# Shaping a minibinder against a DUF2249 domain

How can a small helical protein grip a surface that mixes oily and charged groups? Our target, a DUF2249 domain-containing protein from Chloroflexota, offers methionines, a proline and a tryptophan alongside acidic and basic side chains. Covering the oily groups releases water, but any polar group buried with them needs a new partner.

Nothing here is measured: every structure and every effect on binding is a computed prediction.

Target sequence: MQSVQEIDLRGVPMPGHLKRAISALNEVAEGSEIILTTDQDVVMKYVPSAAAQLRIRVHMSMPAENLWELTLKPTNKEY

Starting binder, 73 residues: SSKELRKQLKQLKRLKRKASPRIAELIQQFIDFARLVLPQLKEMSKRAIRRIIEIISAQITEIEMMMEQEQQQ

Folding the sequences together gives this model.
Amino acid sequence: MQSVQEIDLRGVPMPGHLKRAISALNEVAEGSEIILTTDQDVVMKYVPSAAAQLRIRVHMSMPAENLWELTLKPTNKEY
Amino acid sequence: SSKELRKQLKQLKRLKRKASPRIAELIQQFIDFARLVLPQLKEMSKRAIRRIIEIISAQITEIEMMMEQEQQQ
Repeated sequence: MQSVQEIDLRGVPMPGHLKRAISALNEVAEGSEIILTTDQDVVMKYVPSAAAQLRIRVHMSMPAENLWELTLKPTNKEY
Repeated sequence: SSKELRKQLKQLKRLKRKASPRIAELIQQFIDFARLVLPQLKEMSKRAIRRIIEIISAQITEIEMMMEQEQQQ
């Protein structure tokens, strides 16, 4: 049974902020779906490319100024 | 917007050809990022697209500075 985890990193200081974002990729690789919220552009410099290397599906949006929302899904071969 | 990101992708590829192996690996990271973004552009707001172009532009400047430093041995 699949669940979607929401992780909001606003207010989390560095380096823990970036570390948590990167660790979320490992959880997605194991089958979790994650919606990650961050107000730090450094996450965008590292996390989407790392996700691509792990073949994680990434959707990126800015629902507000200076606010990123990343939807991270494990890759299904067919559907 | 699509034109700007594709221009940046071309520039990254040009820089990678000239770069040392260390810097080329960093450049490849941003080539991969740009390739991930391109199919999503139509779904993204102008705000998000502009911010991504800014992030990549700043990184290109940093890469050029790193390459210039390595050539001044």

The binder faces the target with its second and third helices and the loop between them. Each step makes swaps in the parent, the best design so far.

## Step 1: positions 29, 36 and 59

With arginine in place of Gln29, isoleucine in place of Leu36 and glutamate in place of Gln59, predicted association is favored over the parent. Arg29, on helix 2, lies against the target's Tyr46 and Ser49, which glutamine only grazed. Ile36 keeps target Pro48 but trades Val58 and Met60 for Ala52. On helix 3, Glu59 turns a hydrogen bond with target Lys45 into a salt bridge. The credit cannot be divided, and all three carry forward.

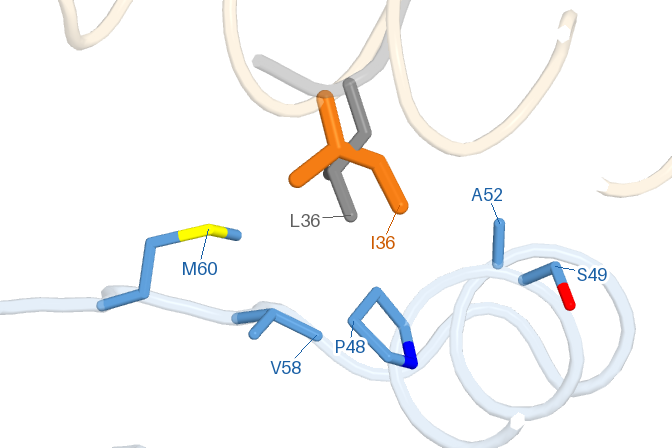
Isoleucine in place of Leu36 near target Pro48, Ala52, Val58 and Met60, with the old side chain gray, the new orange and target residues blue. Dashes in these pictures mark polar contacts in a single prediction; the text follows the consensus of the predictions, so the two can differ.

## Step 2: position 33

Relative to the parent, leucine in place of Phe33 is predicted to bind better. The ring touched the target's Met44, Pro48 and Met60; leucine keeps only Pro48, while the binder's Asp32 gains a hydrogen bond to target Ser49. Perhaps the smaller side chain lets helix 2 settle more comfortably. Leu33 is kept.

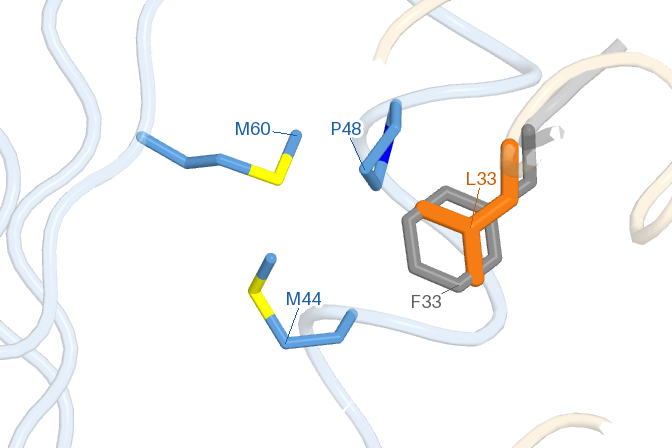
Leucine in place of Phe33, with target Met44, Pro48 and Met60.

## Step 3: positions 29 and 51

Tryptophan in place of Arg29 and lysine in place of Arg51 render the modelled binder far less sticky. Trp29 retains arginine's contacts, including a hydrogen bond to the target's Lys45 backbone, and adds Ala50, but the binder's Asp32 loses target Ser49. On helix 3, Lys51 keeps the salt bridge to target Asp41 but drops the hydrogen bond to Asn66. The parent stays.

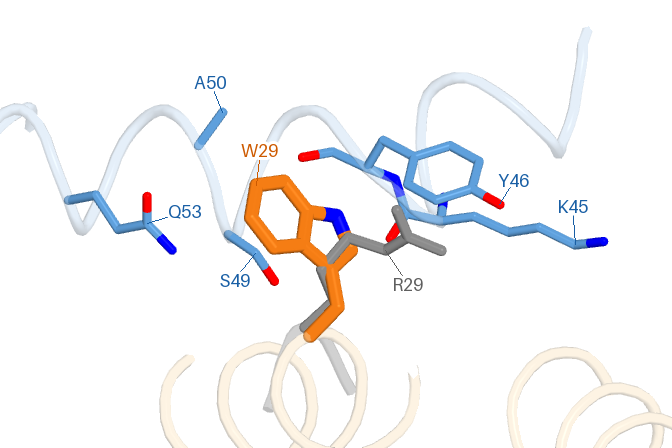
Tryptophan in place of Arg29, with target Lys45, Tyr46, Ser49 and Ala50.

## Step 4: position 52

Versus the parent, glutamate in place of Ile52 is expected to bind far worse. Isoleucine, on helix 3, rests on the target's Trp68; the variant finds no reliable placement at all. A likely reason is the cost of stripping water from a carboxylate beside an oily ring. Ile52 remains.

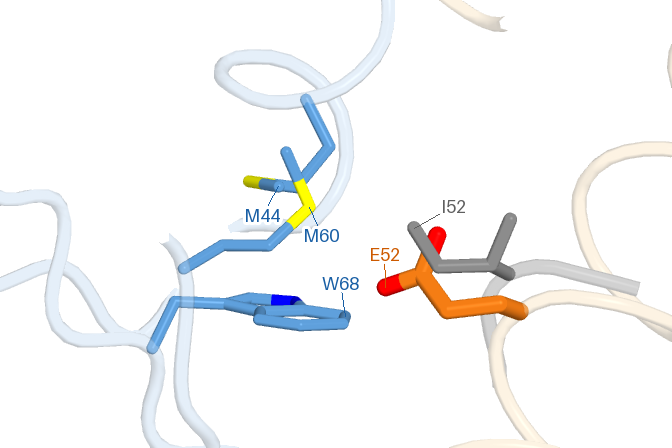
Glutamate in place of Ile52, overlaid on the parent's pose, with target Met44, Met60 and Trp68.

## Step 5: positions 29 and 51

For lysine in place of both Arg29 and Arg51, the computed outcome is negative for binding. Charge and packing survive, but position 29 loses its hydrogen bond to the target's Lys45 backbone, and position 51 its bond to Asn66. Arginine's broad guanidinium group can engage more partners than lysine's amine, which may explain the loss. Step 3 shares Lys51 and fares worse still, suggesting that tryptophan suits position 29 less than lysine does. Both arginines stay.

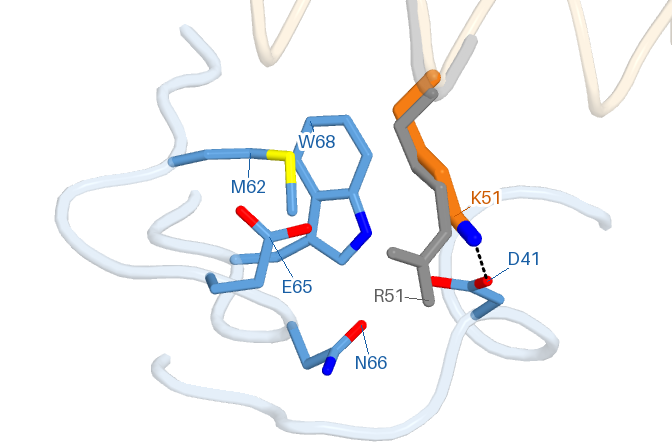
Lysine in place of Arg51, with target Asp41, Met62, Asn66 and Trp68.

## Step 6: positions 30 and 48

Tyrosine in place of Phe30 and glycine in place of Ala48 destabilize the predicted complex. Tyr30 leans on the target's Lys45 as phenylalanine did. Gly48 lacks the methyl group that nestled against target Met62 and Trp68, and glycine also tends to loosen helices. A new hydrogen bond from the binder's Arg47 to the target's Pro63 backbone apparently cannot compensate. Neither swap is kept.

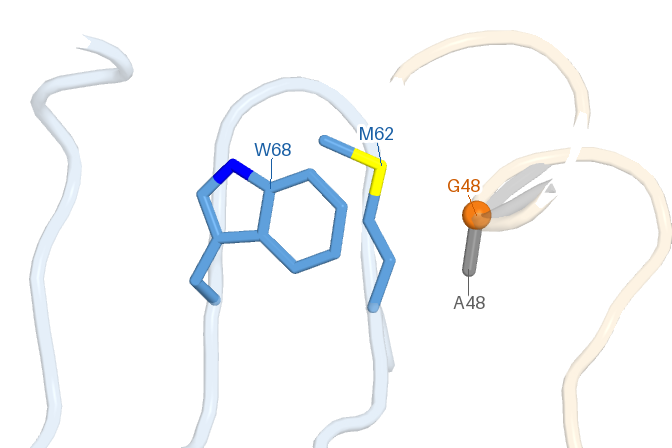
Glycine in place of Ala48, with target Met62 and Trp68.

## Step 7: positions 29 and 59

For the binder carrying isoleucine in place of Arg29 and asparagine in place of Glu59, modelled association is disfavored. Ile29 still covers the target's Tyr46 and Ser49, but its side chain cannot hydrogen-bond to the Lys45 backbone. Asn59 does bond to Lys45, which Glu59 only skims in this parent, yet it gives up the complementary charge. The binder's Ile55 also slips off that lysine. The parent stands.

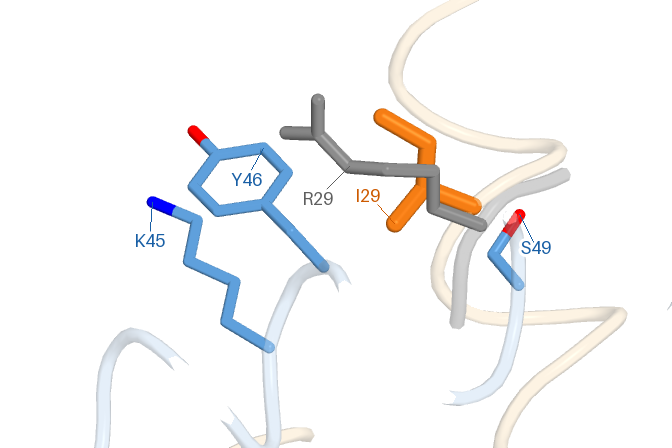
Isoleucine in place of Arg29, with target Lys45, Tyr46 and Ser49.

## Step 8: positions 45, 48 and 59

Relative to the parent, threonine in place of Ser45, glycine in place of Ala48 and alanine in place of Glu59 are predicted to bind worse. In the loop, Thr45 brushes target Met62 just as serine did. Ala59 holds no lasting contact, and Gly48 again nearly lets go of target Met62 and Trp68. Two losses now share this glycine, which casts suspicion without isolating it. All three are dropped.

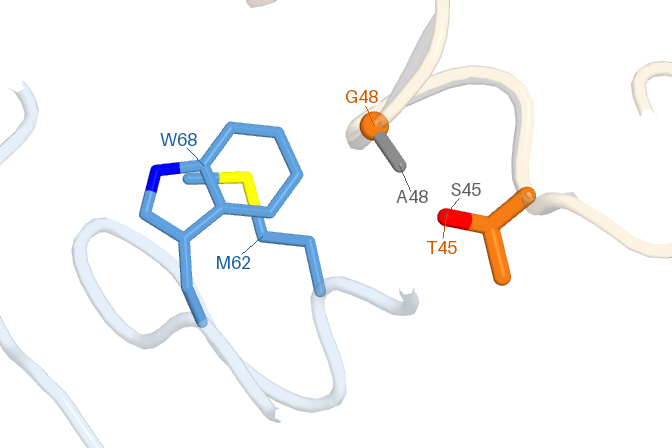
Glycine in place of Ala48 and threonine in place of Ser45, with target Met62 and Trp68.

## Step 9: position 40

Tyrosine in place of Gln40 makes the binder less sticky in the prediction. From the loop, glutamine hydrogen-bonds to the backbone of the target's Val58 and Met60 and lies against His59. Tyrosine keeps none of this. An amide both donates and accepts hydrogen bonds, so it plausibly suits an exposed strand edge better than a bulky ring. Gln40 stays.

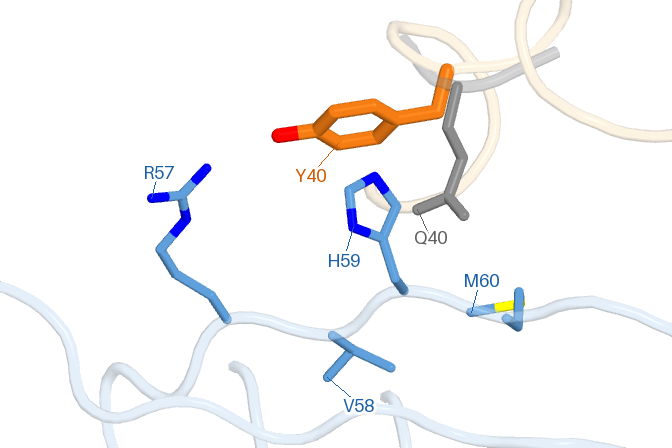
Tyrosine in place of Gln40, with target Val58, His59 and Met60.

## Step 10: positions 29 and 51

Versus the parent, alanine in place of Arg29 and glutamate in place of Arg51 are expected to bind far worse. The binder shifts to a different pose. Ala29 leaves the target's Tyr46 and Ser49 and only grazes Val58 and Met60, while Glu51 makes glancing contact with Asn66 and Trp68. Repulsion from target Asp41, formerly a salt-bridge partner, may contribute. The parent is unchanged.

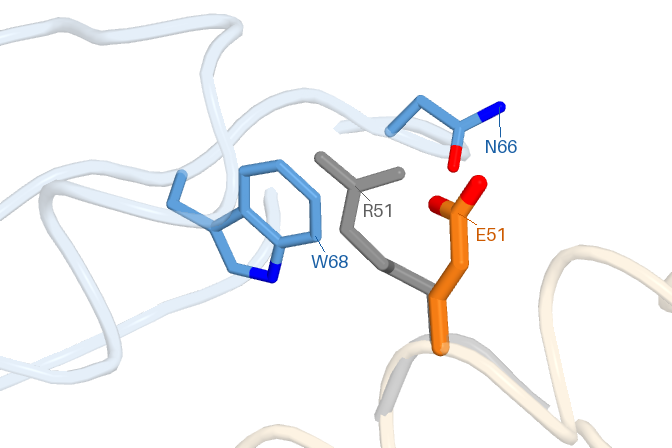
Glutamate in place of Arg51, with the parent overlaid on the new pose near target Asn66 and Trp68.

## Step 11: positions 33, 36 and 59

With methionine in place of Leu33, leucine in place of Ile36 and glutamine in place of Glu59, the computed effect on binding is negative. Met33 adds the target's Met44, and Leu36 adds Val58 and Met60. Gln59, now uncharged, stays at the fringe of Lys45, and the binder's Gln40 loses target His59. These contacts do not clearly explain the decline, and nothing carries forward.

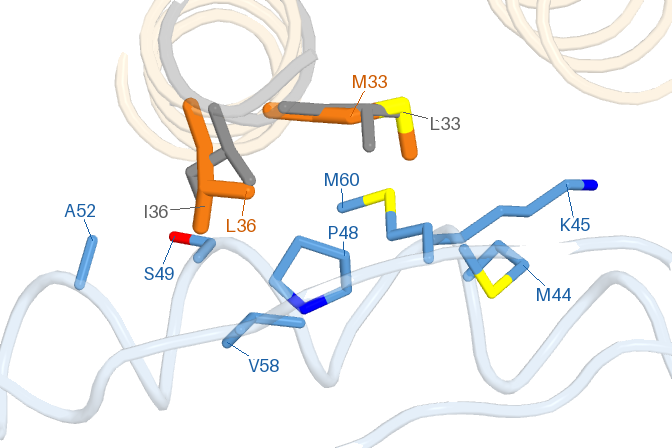
Leucine in place of Ile36 and methionine in place of Leu33, with target Met44, Pro48, Val58 and Met60.

## Step 12: positions 30 and 37

Methionine in place of Phe30 and alanine in place of Val37 stabilize the predicted complex. Met30 takes over the packing against the target's Lys45. Ala37 largely withdraws from target Met60, as does the binder's own Met44. Contacts alone do not account for the gain, though slimmer or more flexible side chains might ease the fit of helix 2. This variant becomes the parent.

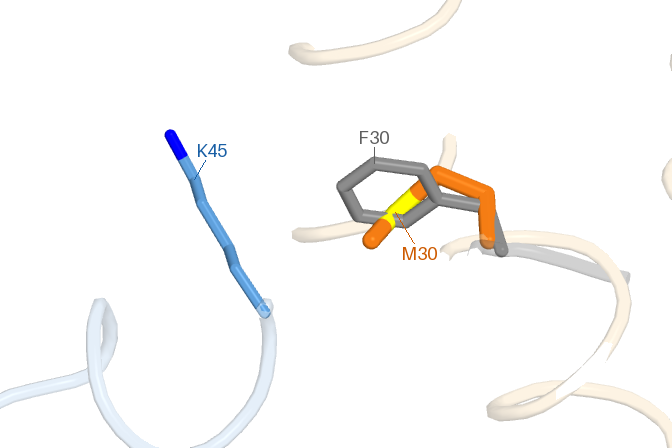
Methionine in place of Phe30, with target Lys45.

## Step 13: positions 32 and 33

With tyrosine in place of Asp32 and isoleucine in place of Leu33, predicted association is disfavored relative to the parent. Tyr32 reaches the target's Ala52 but forfeits the hydrogen bond to Ser49. Ile33 touches target Met44 and Pro48, as leucine does in this parent. The missing bond is a plausible cause, although isoleucine's branching could also matter. Neither is adopted.

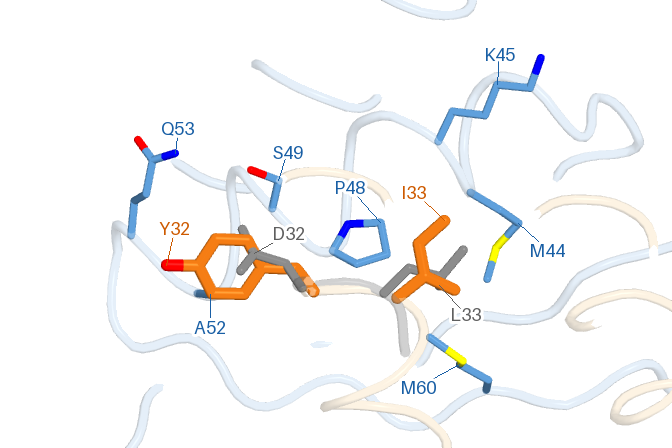
Isoleucine in place of Leu33 and tyrosine in place of Asp32, with target Met44, Pro48, Ser49 and Ala52.

## Step 14: positions 40, 43 and 51

Relative to the parent, arginine in place of Gln40, valine in place of Glu43 and asparagine in place of Arg51 are predicted to bind far worse. No dependable pose emerges. Glu43, in the loop, hardly touched target His59, so the likelier causes are losing Gln40's backbone bonds and Arg51's links to target Asp41 and Asn66. The parent holds.

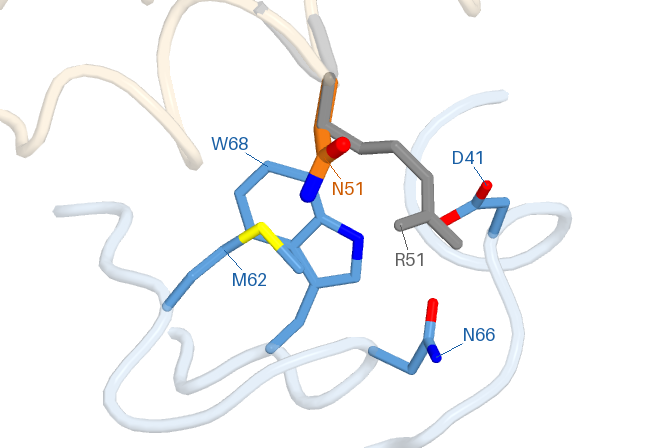
Asparagine in place of Arg51, overlaid on the parent's pose, with target Asp41, Met62, Asn66 and Trp68.

## Step 15: positions 33, 37 and 52

Aspartate in place of Leu33, serine in place of Ala37 and methionine in place of Ile52 leave the modelled binder far less sticky. Its position on the target becomes uncertain. The parent's residues face the target's nonpolar Met44, Pro48, Met60 and Trp68. A charge beside Met44 and Pro48 looks especially costly, but no swap is isolated. None is kept.

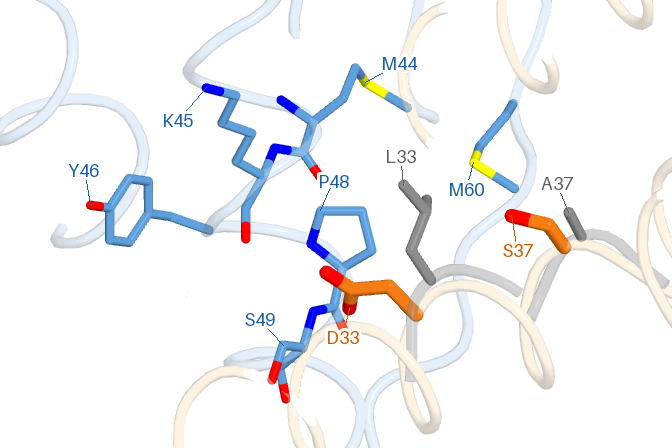
Aspartate in place of Leu33 and serine in place of Ala37, overlaid on the parent's pose, with target Met44, Pro48 and Met60.

## Step 16: position 36

Versus the parent, methionine in place of Ile36 is expected to bind about equally well. In this parent, isoleucine already reaches the target's Pro48, Val58 and Met60. Methionine adds Ala52, and the binder's Leu33 gains target Met60, without clear benefit. The patch seems to accept either hydrophobic shape, and Ile36 stays.

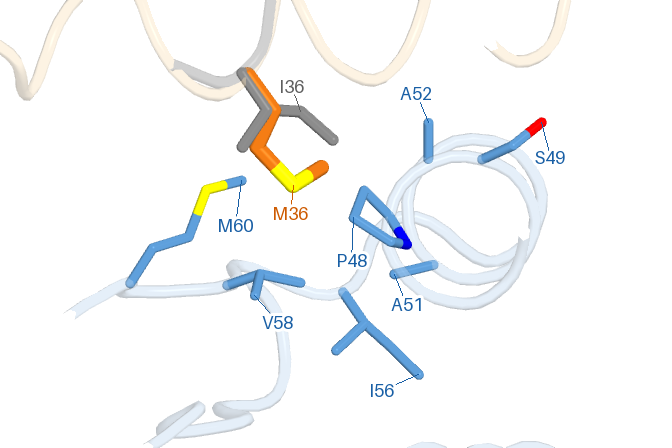
Methionine in place of Ile36, with target Pro48, Ala52, Val58 and Met60.

## What this target wants

The best design comes from step 12 and carries Arg29, Met30, Leu33, Ile36, Ala37 and Glu59. It is predicted to bind far better than the starting binder, with a confidently modelled interface.

Final sequence: SSKELRKQLKQLKRLKRKASPRIAELIQRMIDLARIALPQLKEMSKRAIRRIIEIISAEITEIEMMMEQEQQQ

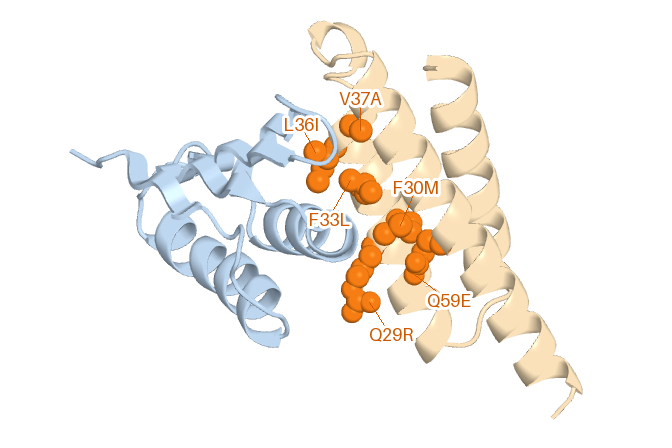
The final complex, with the target pale blue, the binder pale orange and side chains that differ from the start as orange spheres.

On helix 2, the predictions favor moderately sized hydrophobic side chains: leucine at 33 and isoleucine or methionine at 36, covering the target's Met44, Pro48, Val58 and Met60. Met30 and Ala37 are favored as a pair. On helix 3, Ala48 and Ile52 meet target Trp68, and Ile55 rests on Asp41 and Met44.

Around this core, the predictions favor matched polar groups. The binder's Gln40 bonds to the target's strand backbone, Asp32 to Ser49, and Arg51 to Asp41 and Asn66. Arg47 pairs with target Glu65 and Glu59 with Lys45, while Arg29 covers Tyr46 and Ser49.

The clearest things to avoid are glutamate at 52 and tyrosine at 40, each tested alone. Combined swaps also argue against glycine at 48, aspartate at 33 and replacing Arg29 or Arg51. Throughout, the predictions favor complementary chemistry over simply touching more of the target.